# Designing a nanobody against the MutS2 Smr domain

The target is the Smr domain of endonuclease MutS2 from Streptococcus thermophilus.

Target sequence: LDLRGKRYEEAMQELDAFIDQALLNNMSQVEIIHGIGTGVIRDAVTKYLRRHRHVKNFEYAPQSAGGSGCTIATLG

Starting nanobody, numbered sequentially along the chain: QVQLQESGGGLVQAGGSLRLSCAASGSLSSLTLMGWYRQAPGKQRELVAVIVHGIRAYADSVKGRFTISRDNAKNTVYLQMDSLRPEDTAVYYCNAANLYNLRIQYWGQGTQVTVSS

Predicted complex (target, then binder):
């Protein structure tokens, strides 16, 4: 739990900082490789993307590109 | 104290593919953001792709055609460029930076990519 909690918080901080850099550089697509695991990180990523005002859309990658272990977000 | 060496550039026909490599050496522990920029003649340098661990982002002009990846064991970042177009012609630069403090960053010397029609 403690190791997972630390990884969870660090992962979400990195995602947030990365999205900020992507927006500042006018990047339109972000691929987030989170894996499936217990689903904690994946669910957190989904929740974060759903509420972010500059994320237009997101969906899992095609099966050939990672499937539900990878989320592709479109920024706007 | 950090050196980035690009390779893999060259001349390729439109529709072709190239894979760029950037080998990093030196003290890299705080340089978690790596990426590729490009600069065509007469244009400003633009960010093409960036990666932090398993998180990747792409410029709209290259999404679906370029793939950035990183081999942590070799401290090497790659840019796979498919379906190349003449407008992709540019000098491509590797960049390594601290995600939280962009004043801490390093650049490679650049590698030329030329796409002929």
């Amino acid at each position: 739990l403690d190791l997972r909690g630390k990884r969870y918080e660090e992962a979400m901080q990195e995602l947030d900082a990365f999205i900020d850099q992507a927006l500042l550089n006018n990047m339109s697509q972000v691929e987030i490789i989170h894996g499936i695991g217990t689903g904690v990180i994946r669910d957190a990523v989904t929740k974060y993307l759903r509420r972010h005002r500059h994320v237009k859309n997101f969906e899992y990658a095609p099966q050939s590109a990672g499937g539900s272990g990878c989320t592709i977000a479109t920024l706007g | 104290q950090v050196q980035l060496q690009e390779s893999g550039g060259g001349l390729v026909q439109a529709g072709g593919s190239l894979r760029l490599s950037c080998a990093a050496s030196g003290s890299l522990s705080s340089l978690t953001l790596m990426g590729w920029y490009r600069q065509a003649p007469g244009k400003q340098r633009e960010l093409v792709a960036v990666i932090v661990h398993g998180i990747r982002a792409y410029a709209d002009s290259v999404k679906g055609r370029f793939t950035i990846s990183r081999d942590n064991a070799k401290n090497t970042v790659y840019l796979q460029m498919d379906s190349l177009r003449p407008e992709d012609t540019a000098v491509y630069y590797c960049n390594a930076a601290n995600l939280y403090n962009l004043r801490i960053q390093y650049w490679g010397q650049g590698t030329q990519v030329t796409v002929s029609s």

None of these binders has been made or tested; every structure and binding effect is a prediction.

## 1. L99Y

The starting design has no reliable pose, so the contacts of its CDR3 residue Leu99 are unknown. Does tyrosine help here?

Predicted binding is weaker, and the start remains the working design. The pose is still uncertain, so no contact explains the loss.

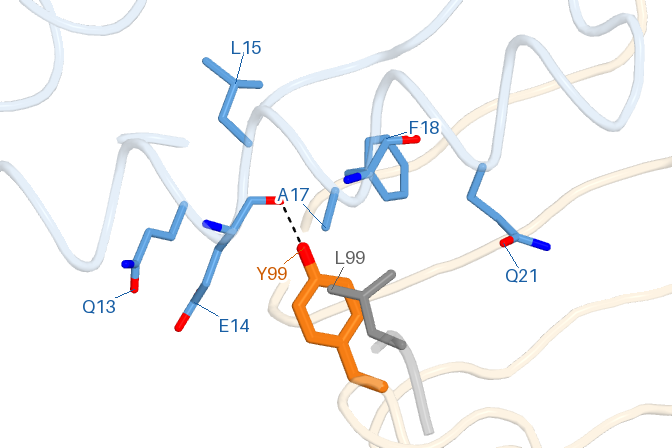
L99Y near target Glu14, Ala17 and Phe18, with the old side chain gray, the new one orange and target residues blue. Only one of the repeated predictions is pictured each time, with dashes for its possible hydrogen bonds; the text counts only contacts that most of the models share.

## 2. Y100P

The next CDR3 residue, Tyr100, also has no known partners. What does proline do in its place?

By the model, this design is less likely to bind, and it is dropped. No clear pose emerges. Losing the aromatic ring or constraining the loop could be responsible.

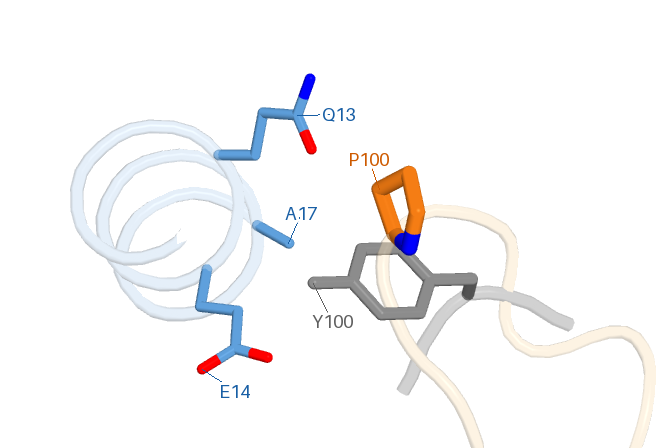
Y100P beside target Gln13, Glu14 and Ala17.

## 3. Y100F

What if the same Tyr100 keeps its ring and loses only its hydroxyl?

Predicted binding is stronger, and this becomes the working design. A pose now emerges, with Phe100 against Gln13, Glu14 and Ala17 of a target helix. That patch probably suits a plain ring better than one with a hydroxyl needing a partner.

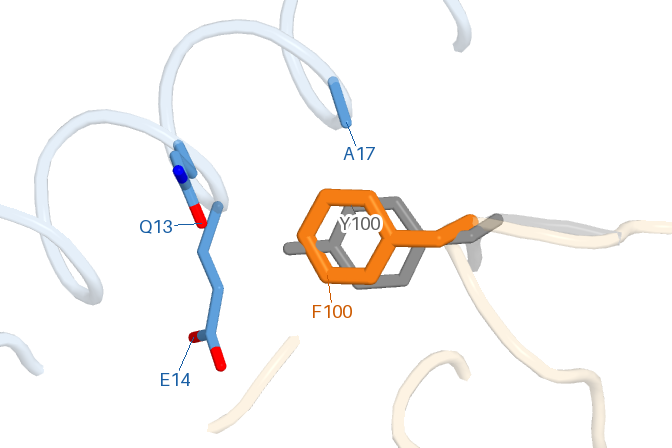
Y100F with target Gln13, Glu14 and Ala17.

## 4. R56Q

Arg56 in CDR2 forms a backbone-to-backbone hydrogen bond with Glu31 on a target strand. Can glutamine stand in?

Predicted binding is much weaker, so Arg56 stays. The pose becomes unreliable. Glutamine has the same backbone, so that bond does not explain the result; arginine's positive charge near the acidic Glu31 may matter.

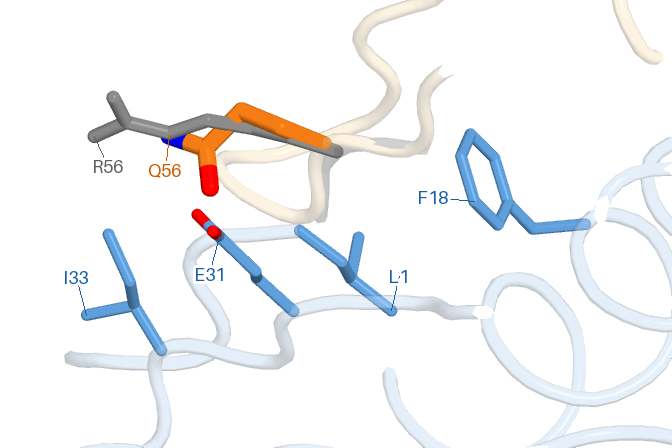
R56Q laid onto the earlier pose, near target Glu31 and Ile33.

## 5. L33I

Leu33 in CDR1 rests against target Phe18. How does its isomer, isoleucine, fare?

The model makes binding far less likely, and the substitution is discarded. No dependable pose remains. Isoleucine branches closer to the backbone, which may fit poorly here despite its similar hydrophobicity.

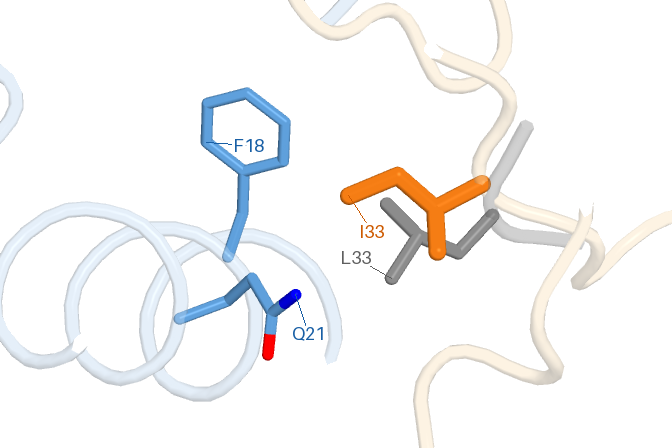
L33I near target Phe18 and Gln21.

## 6. L99H

In the working design, Leu99 lies against target Glu14 and Ala17. Does histidine suit that spot?

Predicted binding falls sharply, and Leu99 is retained. The complex is no longer well defined. A flat, polar ring is probably a poor replacement for leucine against this helix.

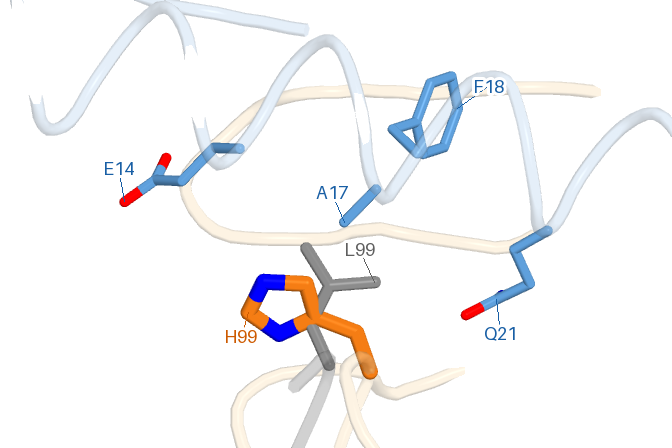
L99H with target Glu14, Ala17, Phe18 and Gln21.

## 7. L99F

Would a nonpolar ring, phenylalanine, serve where Leu99 meets target Glu14 and Ala17?

This design is also far less likely to bind, by the model, and is set aside. Its pose is uncertain. Hydrophobicity alone seems insufficient, which points to size or shape.

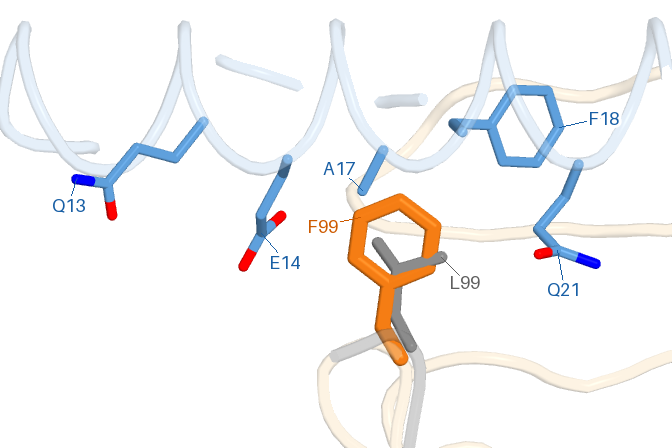
L99F laid onto the earlier pose, near target Glu14, Ala17 and Phe18.

## 8. A57D+Y58G

In CDR2, Ala57 sits against target Phe18, Met27 and Val30, while Tyr58 only grazes target Met27, Gln29 and Glu31. What happens with aspartate and glycine, respectively?

Predicted binding is much weaker, and neither is kept. The model cannot place the nanobody reliably. Aspartate may bring charge into a hydrophobic patch, and glycine may loosen the backbone, but their effects cannot be separated.

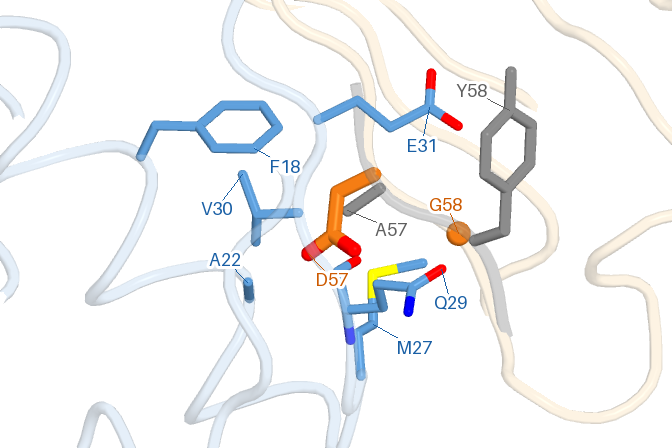
A57D+Y58G laid onto the earlier pose, near target Phe18, Met27, Gln29, Val30 and Glu31.

## 9. L99S

Could a small serine take over from Leu99, next to target Glu14 and Ala17?

Binding becomes far less likely in the model, so leucine stays. Again the pose is unresolved. Serine probably covers too little of the helix; with the rings also faring poorly, the site seems to prefer a medium aliphatic side chain.

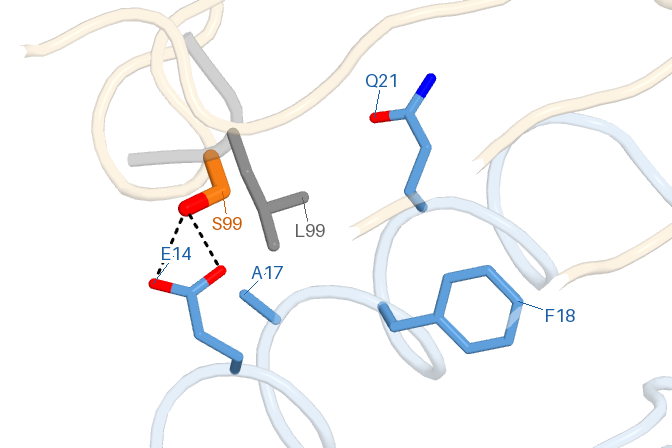
L99S beside target Glu14, Ala17 and Phe18.

## 10. I55K

Ile55 in CDR2 contacts target Leu15, Phe18 and Ile32, between helix and strand. How does lysine do there?

Predicted binding drops steeply, and the working design is unchanged. There is no trustworthy pose. Burying a charge among three hydrophobic residues is probably costly.

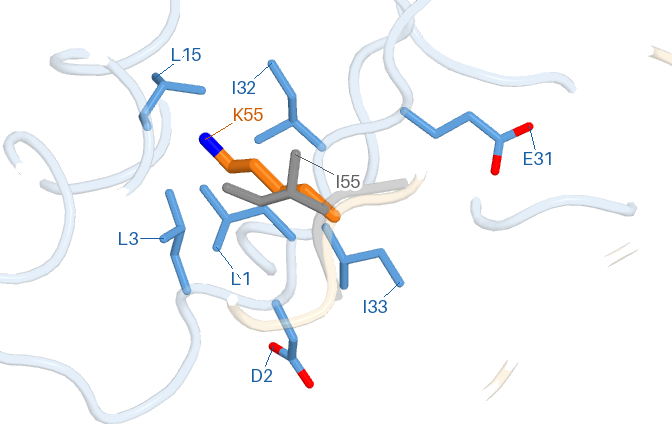
I55K laid onto the earlier pose, near target Leu15, Glu31 and Ile32.

## 11. I55L

What if leucine replaces Ile55 among target Leu15, Phe18 and Ile32?

Predicted binding is much stronger, and Leu55 joins Phe100 in the working design. It touches the same three residues, so the contacts alone do not explain the gain. Branching farther from the backbone may let it fit the groove more comfortably.

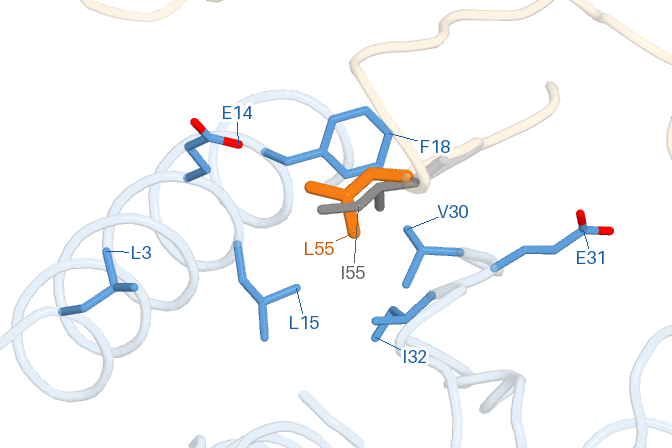
I55L with target Leu15, Phe18 and Ile32.

## 12. L55Y

Leu55 now sits against target Leu15, Phe18 and Ile32. How does the larger tyrosine compare?

By the model, binding is far less likely, and Leu55 stays. Yet Tyr55 keeps all three partners, adds target Glu14 and forms a hydrogen bond to the backbone of target Ala11. Extra contacts need not mean a better fit: the ring may crowd the groove.

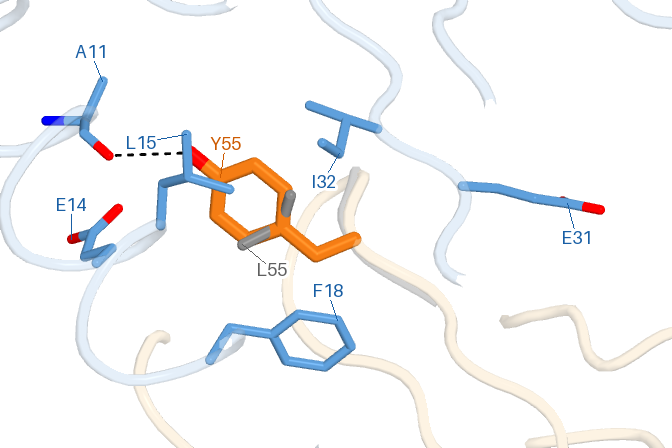
L55Y with target Ala11, Glu14, Leu15, Phe18 and Ile32.

## 13. V52T+A57F

In CDR2, Val52 touches target Phe18, and Ala57 touches target Phe18, Met27 and Val30. What comes of threonine at 52 with phenylalanine at 57?

The pair gives much weaker predicted binding and is not carried forward. The pose loses definition. A hydroxyl beside the target's ring, too much bulk at 57, or both could be the cause.

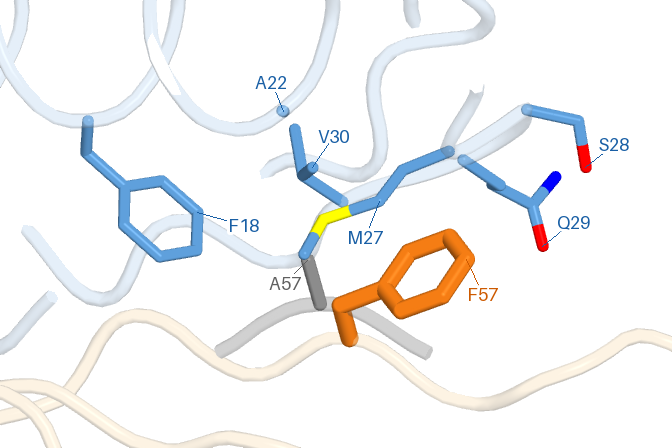
A57F near target Phe18, Met27 and Val30.

## 14. L33Y+V52A

The nanobody's Leu33 and Val52 both lean on target Phe18. What if the first grows to tyrosine while the second shrinks to alanine?

Predicted binding is stronger, and both enter the working design. Both still touch target Phe18, and Tyr33 also reaches target Gln21. Elsewhere, the nanobody's His53 and Leu55 gain packing with target Glu14, and its Leu99 with target Phe18. Its Leu31 loses target Glu14, and its Ala57 loses target Val30. Alanine may make room for tyrosine, but neither substitution is tried alone, so the credit belongs to the pair.

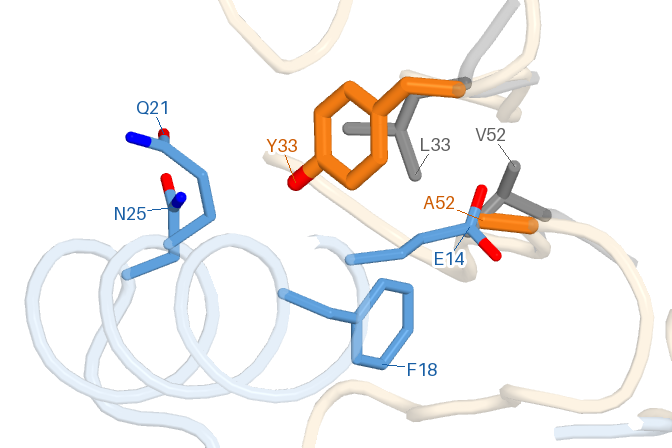
L33Y+V52A with target Glu14, Phe18, Gln21 and Asn25.

## 15. L99F

Leu99 now contacts target Glu14, Ala17 and Phe18. Does phenylalanine behave differently in these new surroundings?

Predicted binding is again much weaker, so Leu99 remains. This time there is a pose, in which Phe99 keeps those partners and adds target Gln21. The contacts do not explain the loss, though it fits a preference for leucine's shape.

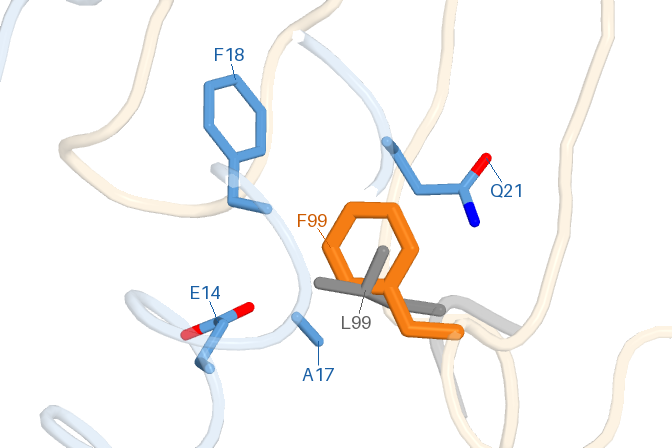
L99F with target Glu14, Ala17, Phe18 and Gln21.

## 16. L55E+L102R

Leu55 contacts target Glu14, Leu15, Phe18 and Ile32, and Leu102 in CDR3 meets target Gln21. What do glutamate at 55 and arginine at 102 do?

The model rates binding far less likely, and both leucines stay. No firm pose is found. Glutamate in the hydrophobic groove is a plausible cause, echoing lysine, but arginine's share is unknown.

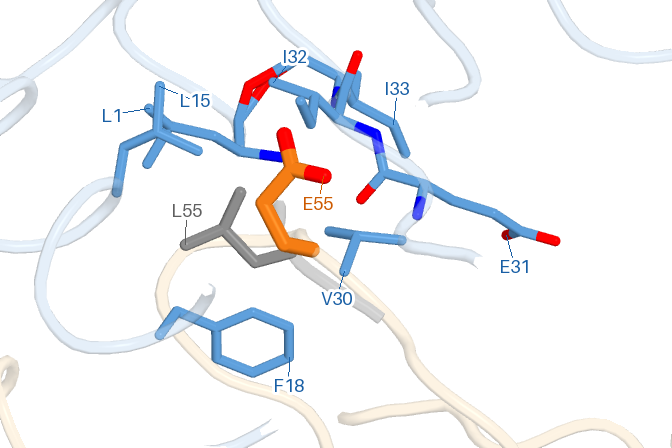
L55E laid onto the earlier pose, near target Leu15, Phe18 and Ile32.

## 17. L55Y+L99Q

Leu55 and Leu99 both touch target Glu14 and Phe18; the first also meets target Leu15 and Ile32, the second target Ala17. How do tyrosine at 55 and glutamine at 99 fare together?

Predicted binding weakens greatly, and the working design stands. The pose is uncertain. Tyrosine has already fared poorly at 55, and polar glutamine may pack badly at 99, so either could contribute.

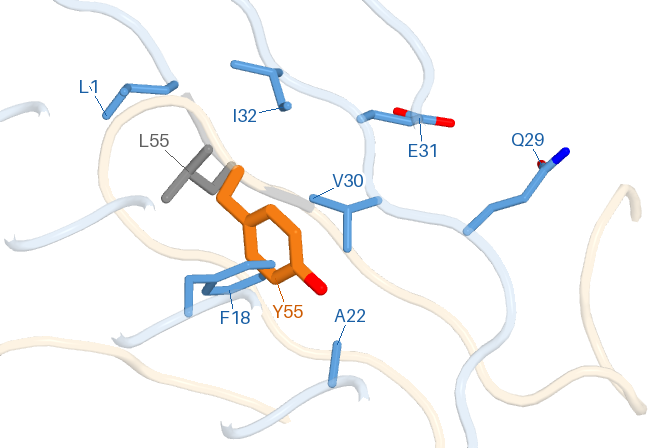
L55Y laid onto the earlier pose, near target Phe18, Val30 and Ile32.

## What the predictions favor

The best design carries L33Y+V52A+I55L+Y100F. It has a confidently modelled interface and much stronger predicted binding than the start.

Its sequence: QVQLQESGGGLVQAGGSLRLSCAASGSLSSLTYMGWYRQAPGKQRELVAVIAHGLRAYADSVKGRFTISRDNAKNTVYLQMDSLRPEDTAVYYCNAANLFNLRIQYWGQGTQVTVSS

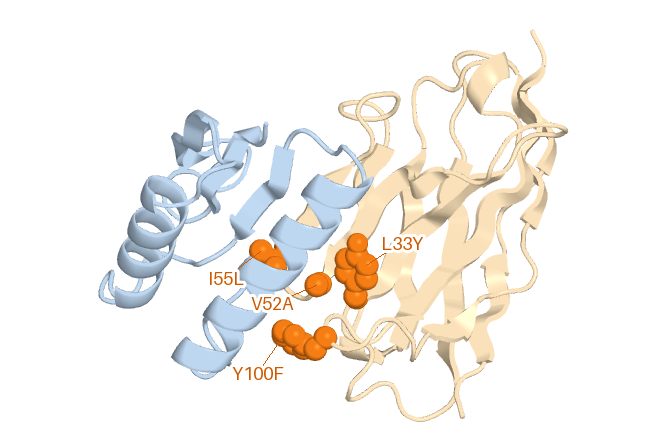
The final complex, with the target pale blue, the nanobody pale orange and the substituted side chains as orange spheres.

The predictions favor close hydrophobic packing around target Phe18, which the nanobody surrounds with Tyr33, Val50, Ala52, Leu55, Ala57 and Leu99. Leucine is the best residue tried at both 55, in the groove by target Leu15 and Ile32, and 99, against the helix. Phenylalanine suits position 100, over target Gln13, Glu14 and Ala17. Tyrosine at 33 and alanine at 52 are supported as a pair.

Modelled hydrogen bonds border this core. The nanobody's Gly54 and Arg56 pair backbones with target Ile33 and Glu31, and arginine is preferred to glutamine at 56. Its His53 bonds to target Glu14, and its framework Asp60 and Lys63 to target Ser28 and Gln29. Its Leu47 covers target Asn25 and Met27, and its Leu102 meets target Gln21. Of these, only position 56 is varied alone.

The predictions argue against charge or tyrosine at 55, rings or small polar residues at 99, proline at 100 and isoleucine at 33. Charge or bulk at 57 also looks risky, though the evidence comes only from paired substitutions. On this surface, the model favors side chains that fit over those that simply touch more.